Side-chain changes in a nanobody designed against a DUF5615 domain-containing protein

The target is a DUF5615 domain-containing protein from Acidimicrobiaceae.

Target sequence: MKLLLDENLSRRMLGILEPYFPESSHVSFVGLEGAKDTEIWSFAGESNFVIVTRDSDFSELAALHGPPPKVIVLQISNCRWRDMASPIIKKHSNHSGPSTT

Starting nanobody, numbered sequentially like the target: QVQLQESGGGLVQPGGSLRLSCTASESILRFVNMGWYRQISGKERELVARINPATGRTDYSDSVKGRFTITRDNTKNTVYLQMNSLKRGDTAVYYCNARKAIGRRSEDIWGQGTQVTVSS

All structures and outcomes here are computed rather than measured, and real binding may differ.

(1) Leu29Met + Arg104Thr ranks better than the starting design and becomes the incumbent. In CDR1, Met29 keeps the contact that leucine makes with target Glu46 and also reaches Ser42 on the same helix, plausibly because its side chain is longer and more flexible. In CDR3, Thr104 still rests against target Phe29 but gives up the arginine's contact with Leu14 and its salt bridge to Glu18. That bridge appears dispensable, although neither change can be credited alone.

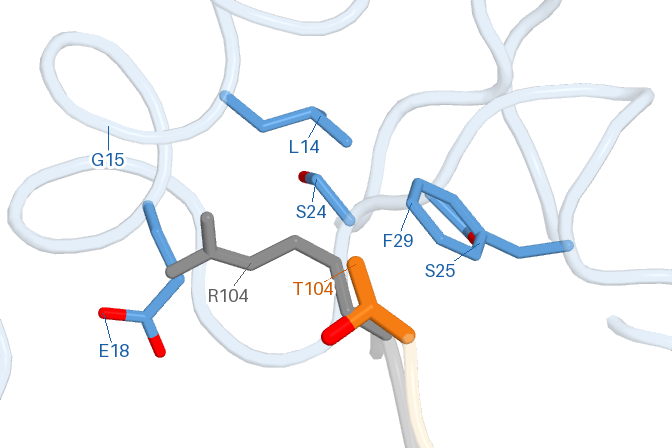
Arg104Thr near target Leu14, Glu18 and Phe29, with the old side chain gray, the new one orange and target residues blue. The close-ups each come from a single predicted structure, whose polar contacts are dashed; the text goes by what most predictions agree on, which may be fewer bonds.

(2) Ser27Arg + Arg57Met ranks worse, and the incumbent stays. Arg27 in CDR1 replaces the serine's hydrogen bond to target Glu46 with a salt bridge and side-chain packing. In CDR2, however, Arg57 hydrogen-bonds to the backbone of target Glu33 and Gly34, whereas methionine has no side-chain donor and finds no lasting partner. Binder Ala101 also loses target Val30. The missing backbone bonds are the likelier cost.

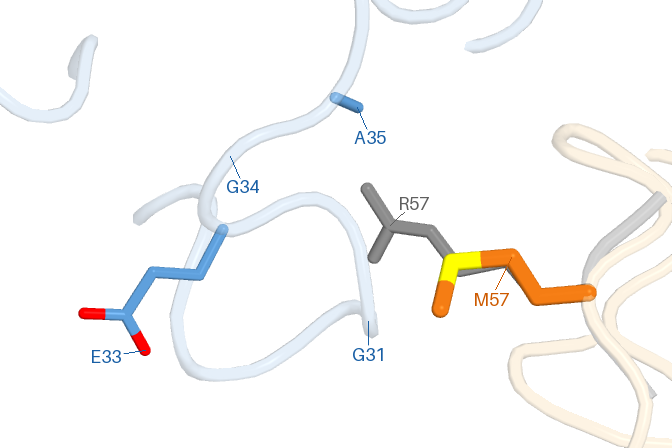
Arg57Met beside target Gly31, Glu33, Gly34 and Ala35.

(3) Met29Asn + Val32Arg is predicted to destabilize the complex severely. No reliable binding orientation emerges, so new contacts cannot be assigned. In the incumbent, Met29 lies against target Ser42 and Glu46, and Val32 of CDR1 meets target Val30. Both changes remove nonpolar surface, and a long, charged arginine may be a poor match for a valine partner.

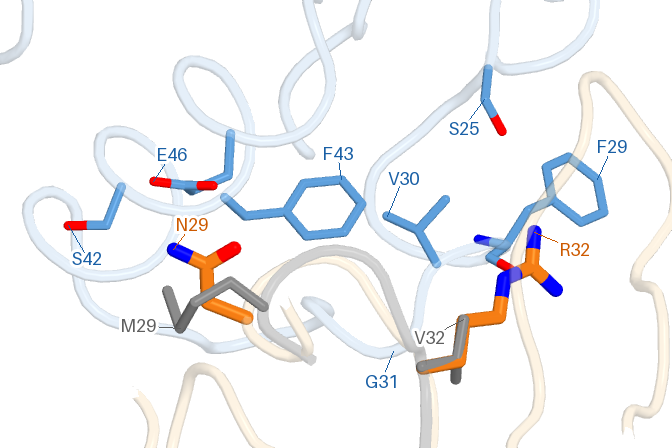
Met29Asn + Val32Arg overlaid on the incumbent's pose, near target Val30, Ser42 and Glu46.

(4) Ser27Asn + Gly103Met is far inferior by the score, and its placement on the target is uncertain. Asparagine could in principle keep the serine's hydrogen bond to target Glu46. Gly103 in CDR3 bonds to target Ser25 through its backbone, a close approach that may leave no room for methionine, making this the more suspect change.

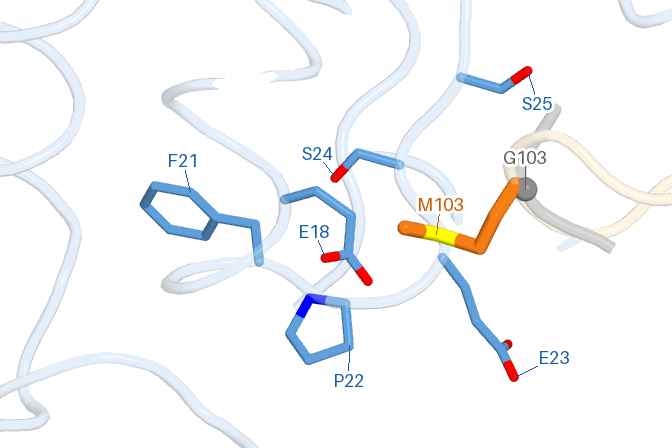
Gly103Met overlaid on the incumbent's pose, near target Glu23, Ser24 and Ser25.

(5) Arg57His + Ala101Gln ranks far worse, with no dependable model of the complex. Histidine is probably too short to reach the backbone of target Glu33 and Gly34 as Arg57 does. Glutamine puts a larger, polar group in CDR3 where Ala101 makes a compact nonpolar contact with target Val30. Either could be responsible.

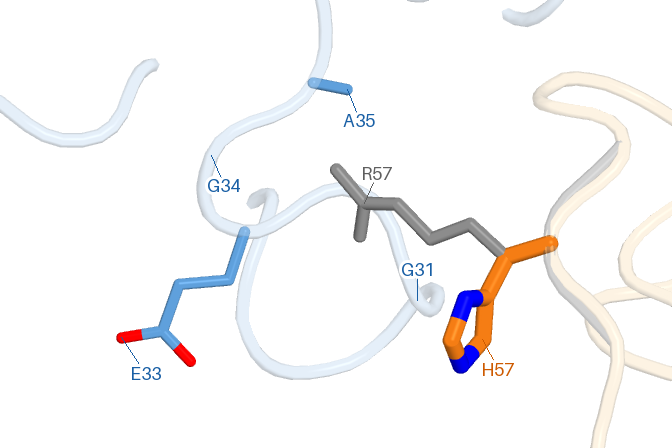
Arg57His overlaid on the incumbent's pose, beside target Glu33, Gly34 and Ala35.

(6) Thr55Ser + Arg57Ser is inferior to the incumbent by the score. Thr55 in CDR2 sits against target Glu39, while serine, lacking the methyl group, only grazes Glu39 and Leu32. Ser57 makes no stable contact, and binder Ala101 again comes away from target Val30. Together with the methionine and histidine mutants, this suggests that position 57 needs both length and hydrogen-bond donors.

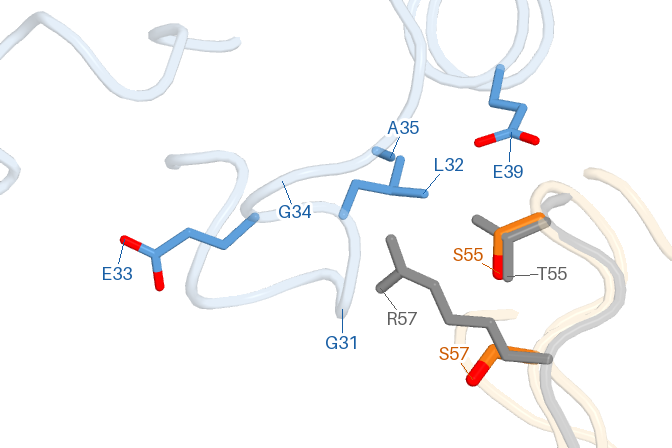
Thr55Ser + Arg57Ser near target Leu32, Glu33, Gly34 and Glu39.

(7) With Arg30Tyr + Gly103Leu, the design ranks much worse and cannot be docked with confidence. Arg30 in CDR1 lies along target Glu46 and hydrogen-bonds to its backbone, an arrangement that a rigid aromatic ring may not reproduce. Leucine, like methionine before it, adds bulk where binder Gly103 approaches target Ser25.

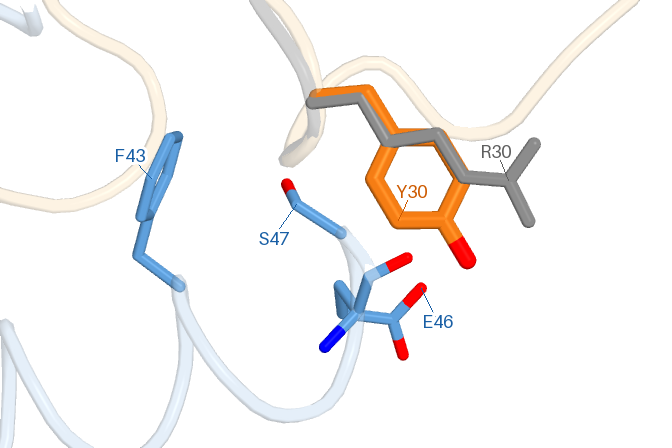
Arg30Tyr overlaid on the incumbent's pose, near target Phe43, Glu46 and Ser47.

(8) Thr55His + Thr104Met is predicted to destabilize the complex strongly. The mutant has no well-defined position on the target. Both changes exchange a compact, beta-branched side chain for a larger one, at 55 against target Glu39 and at 104 against target Phe29. Crowding by the histidine ring is plausible. Size alone is a weak explanation at 104, where the starting design accommodates arginine.

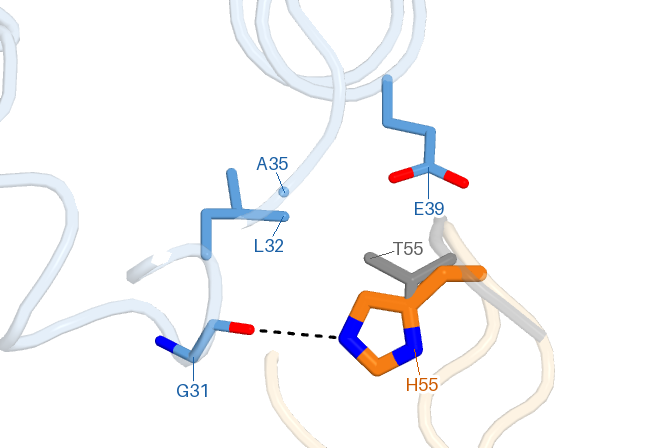
Thr55His beside target Gly31, Leu32, Ala35 and Glu39.

(9) Ser27Gly + Ile102Tyr ranks worse than the incumbent. Glycine removes the hydroxyl that bonds to target Glu46 and offers nothing in its place. Ile102 in CDR3 leans on Glu23 in a target loop, but the larger tyrosine holds no consistent contact. Binder Ala101 also separates from target Val30, so the loss may reflect a looser fit of both CDRs.

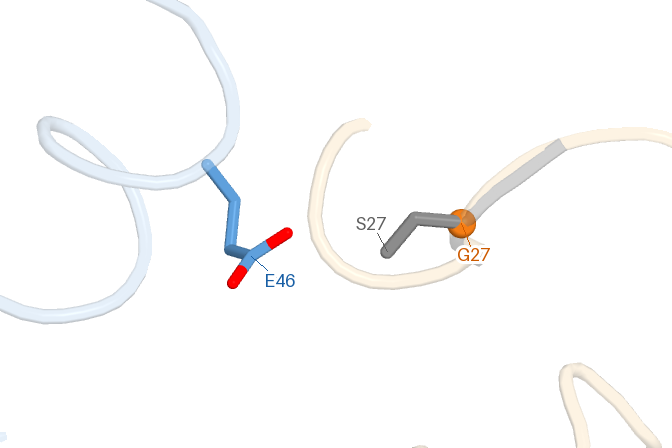
Ser27Gly next to target Glu46.

(10) By the score, Val32Tyr + Ala54His is greatly inferior, and no trustworthy pose results. Binder Val32 already meets target Val30, while Ala54 in CDR2 only skims target Leu32, Glu39 and Phe43. The light contact at 54 suggests spare room, but two added rings may demand more space than these sites offer.

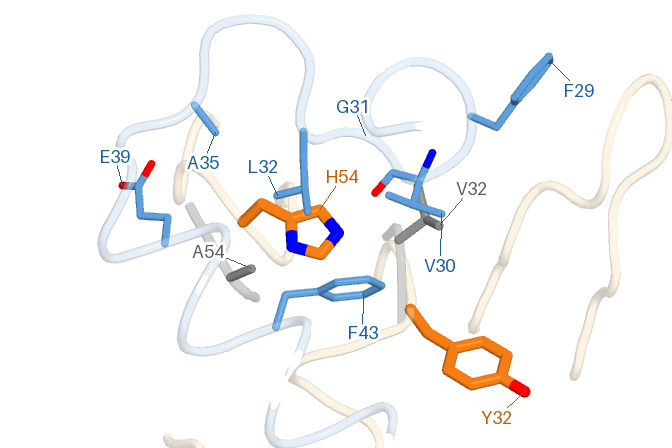
Val32Tyr + Ala54His overlaid on the incumbent's pose, near target Val30, Leu32, Glu39 and Phe43.

(11) Ser27Thr + Arg30Pro ranks about level with the incumbent, which is retained. Thr27 only brushes target Glu46. Pro30 gives up the arginine's hydrogen bond and packing at Glu46 and instead meets the neighboring Ser47, while binder Met29 loses target Ser42. The contacts do not readily explain why these losses cost so little, though proline may compensate by stiffening CDR1.

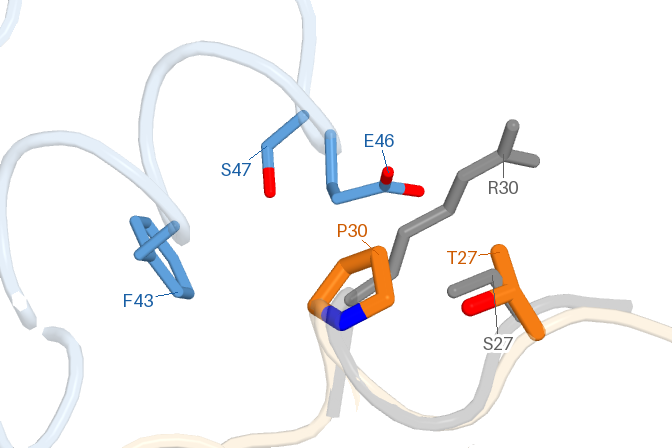
Ser27Thr + Arg30Pro near target Phe43, Glu46 and Ser47.

(12) Ala54Leu + Ile102Tyr ranks far worse. Leu54 gains a firm contact with target Phe43, but not with Leu32 or Glu39. Tyr102 again fails to replace the isoleucine's contact with target Glu23, and binder Met29 loses target Ser42. The drop exceeds that of the earlier Tyr102 mutant, hinting that leucine fits position 54 poorly, although the two mutants also differ at 27.

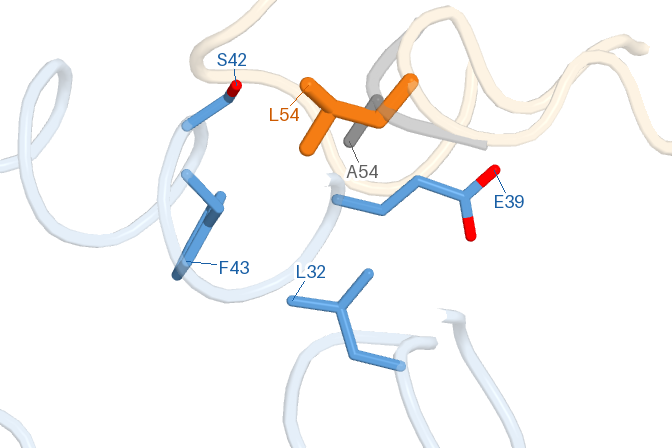
Ala54Leu among target Leu32, Glu39, Ser42 and Phe43.

(13) Met29Ser + Thr104Ile is predicted to destabilize the complex. The short Ser29 keeps a contact with target Glu46 but no longer reaches Ser42. Ile104 meets target Phe29 just as threonine does, so its added hydrophobicity brings no new partner. Reduced coverage of the helix by CDR1 may account for the result, but loss of the threonine hydroxyl could also matter.

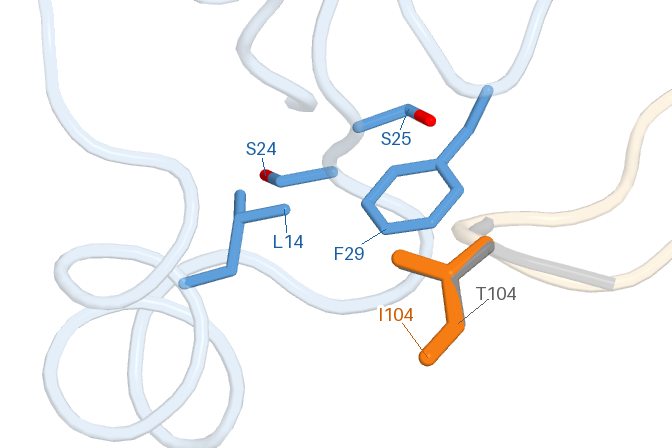
Thr104Ile near target Leu14, Ser24, Ser25 and Phe29.

(14) Ser27Arg + Ala54Val is superior by the score and becomes the new incumbent. Arg27 lies against target Glu46 and forms a salt bridge with it. Val54 turns the alanine's glancing contacts into firm packing with target Leu32, Glu39 and Phe43, apparently filling the space between the target's loop and helix. Binder Met29 loses target Ser42, which therefore seems inessential. The gain cannot be divided between the two changes, but it supports the view that Arg57Met is the costly change in mutant 2.

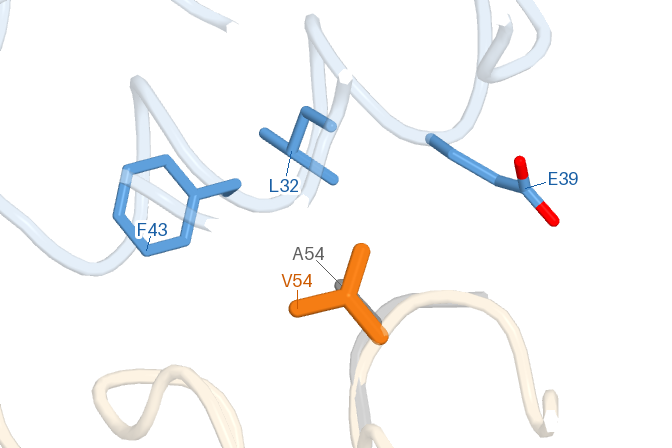
Ala54Val among target Leu32, Glu39 and Phe43.

(15) Arg27Ala + Ile102Leu ranks far worse than the new incumbent, and its binding orientation is unresolved. Alanine cannot form the salt bridge to target Glu46. Leucine matches isoleucine in size but branches farther from the backbone, which may disturb the contact with target Glu23. Because earlier designs hold a pose without Arg27, the missing bridge is probably not the whole explanation.

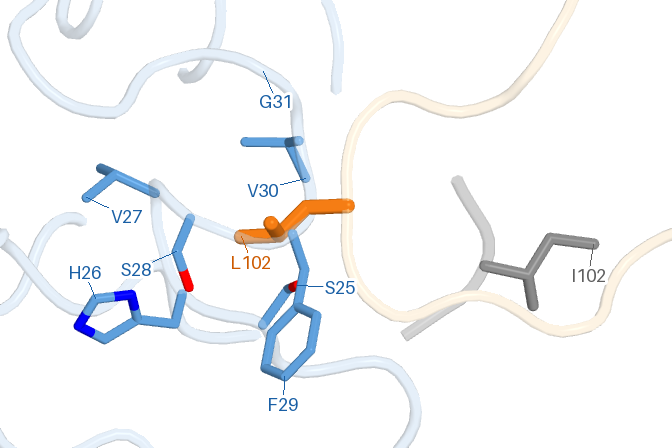
Ile102Leu overlaid on the incumbent's pose, near target Ser25, His26, Ser28, Phe29 and Val30.

(16) Arg27Ser + Gly103Asp is predicted to destabilize the complex sharply, leaving no convincing pose. Serine at 27 is compatible with a defined complex in the earlier designs, so suspicion falls mainly on Asp103. It adds a side chain where the binder backbone bonds to target Ser25, and brings negative charge near target Glu23.

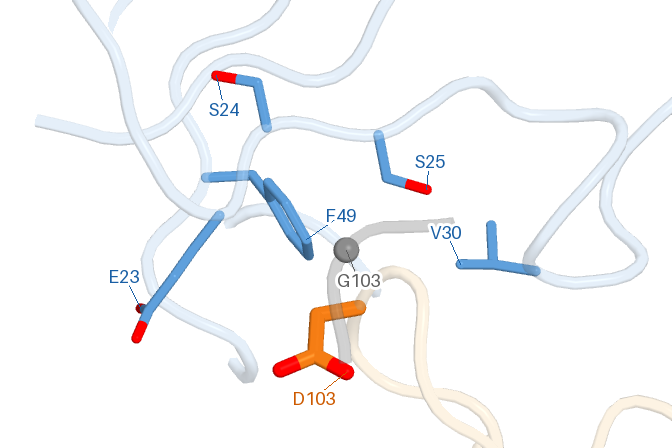
Gly103Asp near target Glu23, Ser24, Ser25 and Val30.

(17) Arg30Lys + Gly103Val is much inferior by the score, again without a reliable placement. Lysine keeps the positive charge near target Glu46, and even proline is tolerated at this position in mutant 11. Valine at 103 is thus the likelier cause. Methionine, leucine, aspartate and valine all accompany a lost pose there, suggesting a need for glycine's small size or backbone flexibility.

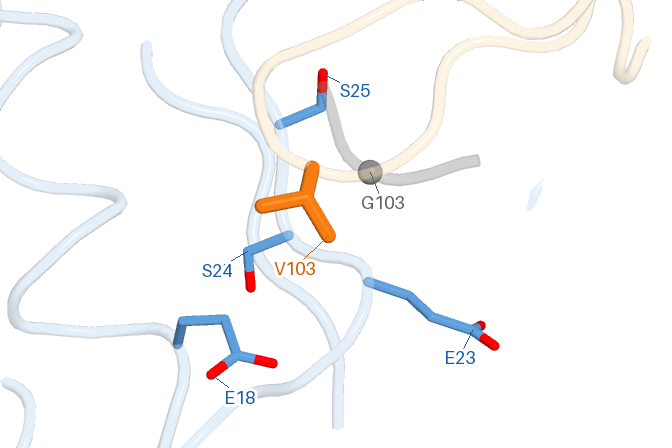
Gly103Val near target Glu18, Glu23, Ser24 and Ser25.

(18) Val54Ile + Thr104Ser ranks far worse, and the incumbent stands. Ile54 still contacts target Leu32, Glu39 and Phe43, and Ser104 still contacts target Phe29, so the contacts do not explain the decline. An extra carbon may overfill the site at 54, or the missing methyl may loosen the fit at 104.

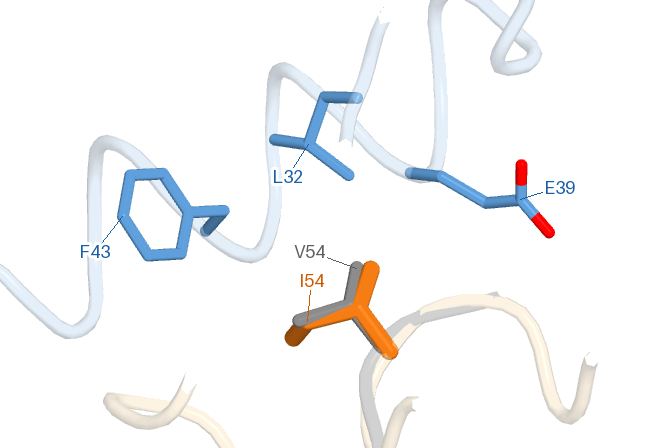
Val54Ile among target Leu32, Glu39 and Phe43.

The best design overall is mutant 14, which carries Ser27Arg + Leu29Met + Ala54Val + Arg104Thr. It ranks far better than the starting nanobody, and its predicted interface is of moderate confidence.

Final sequence: QVQLQESGGGLVQPGGSLRLSCTASERIMRFVNMGWYRQISGKERELVARINPVTGRTDYSDSVKGRFTITRDNTKNTVYLQMNSLKRGDTAVYYCNARKAIGTRSEDIWGQGTQVTVSS

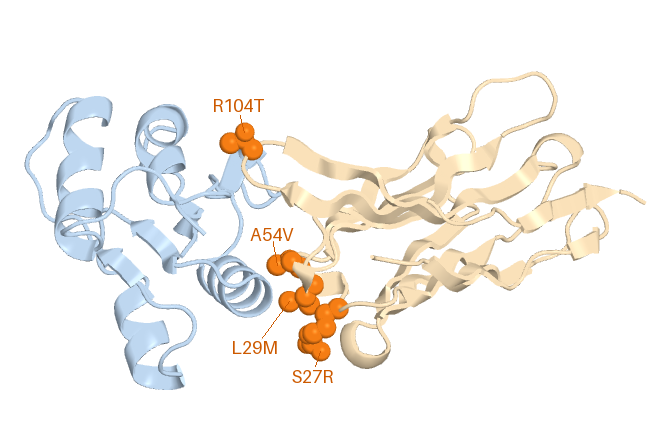
The whole final complex, with the target pale blue, the binder pale orange and side chains that differ from the start as orange spheres.

The predictions favor a binder that covers the target helix from Glu39 to Glu46 and the neighboring loops, though paired changes make each single-position preference an inference. In CDR1, Arg27, Met29 and Arg30 converge on target Glu46, supplying a salt bridge, flexible packing and a hydrogen bond to its backbone. Position 30 appears the least tied to its chemistry, given the result with proline. In CDR2, the predictions favor valine at 54 against target Leu32, Glu39 and Phe43, and threonine at 55 against Glu39. Binder Asn52 and Arg57 provide hydrogen bonds to the backbone of target Gly31 and Glu33, respectively.

The remaining contacts favor compact side chains: binder Val32 and Ala101 against target Val30, Ile102 against target Glu23, and Thr104 against target Phe29. Glycine is favored at 103, where the binder backbone bonds to target Ser25. The predictions argue against adding a side chain at 103, replacing Arg57 or Ile102, placing bulky or charged groups against target Val30, and going beyond the size of valine at 54.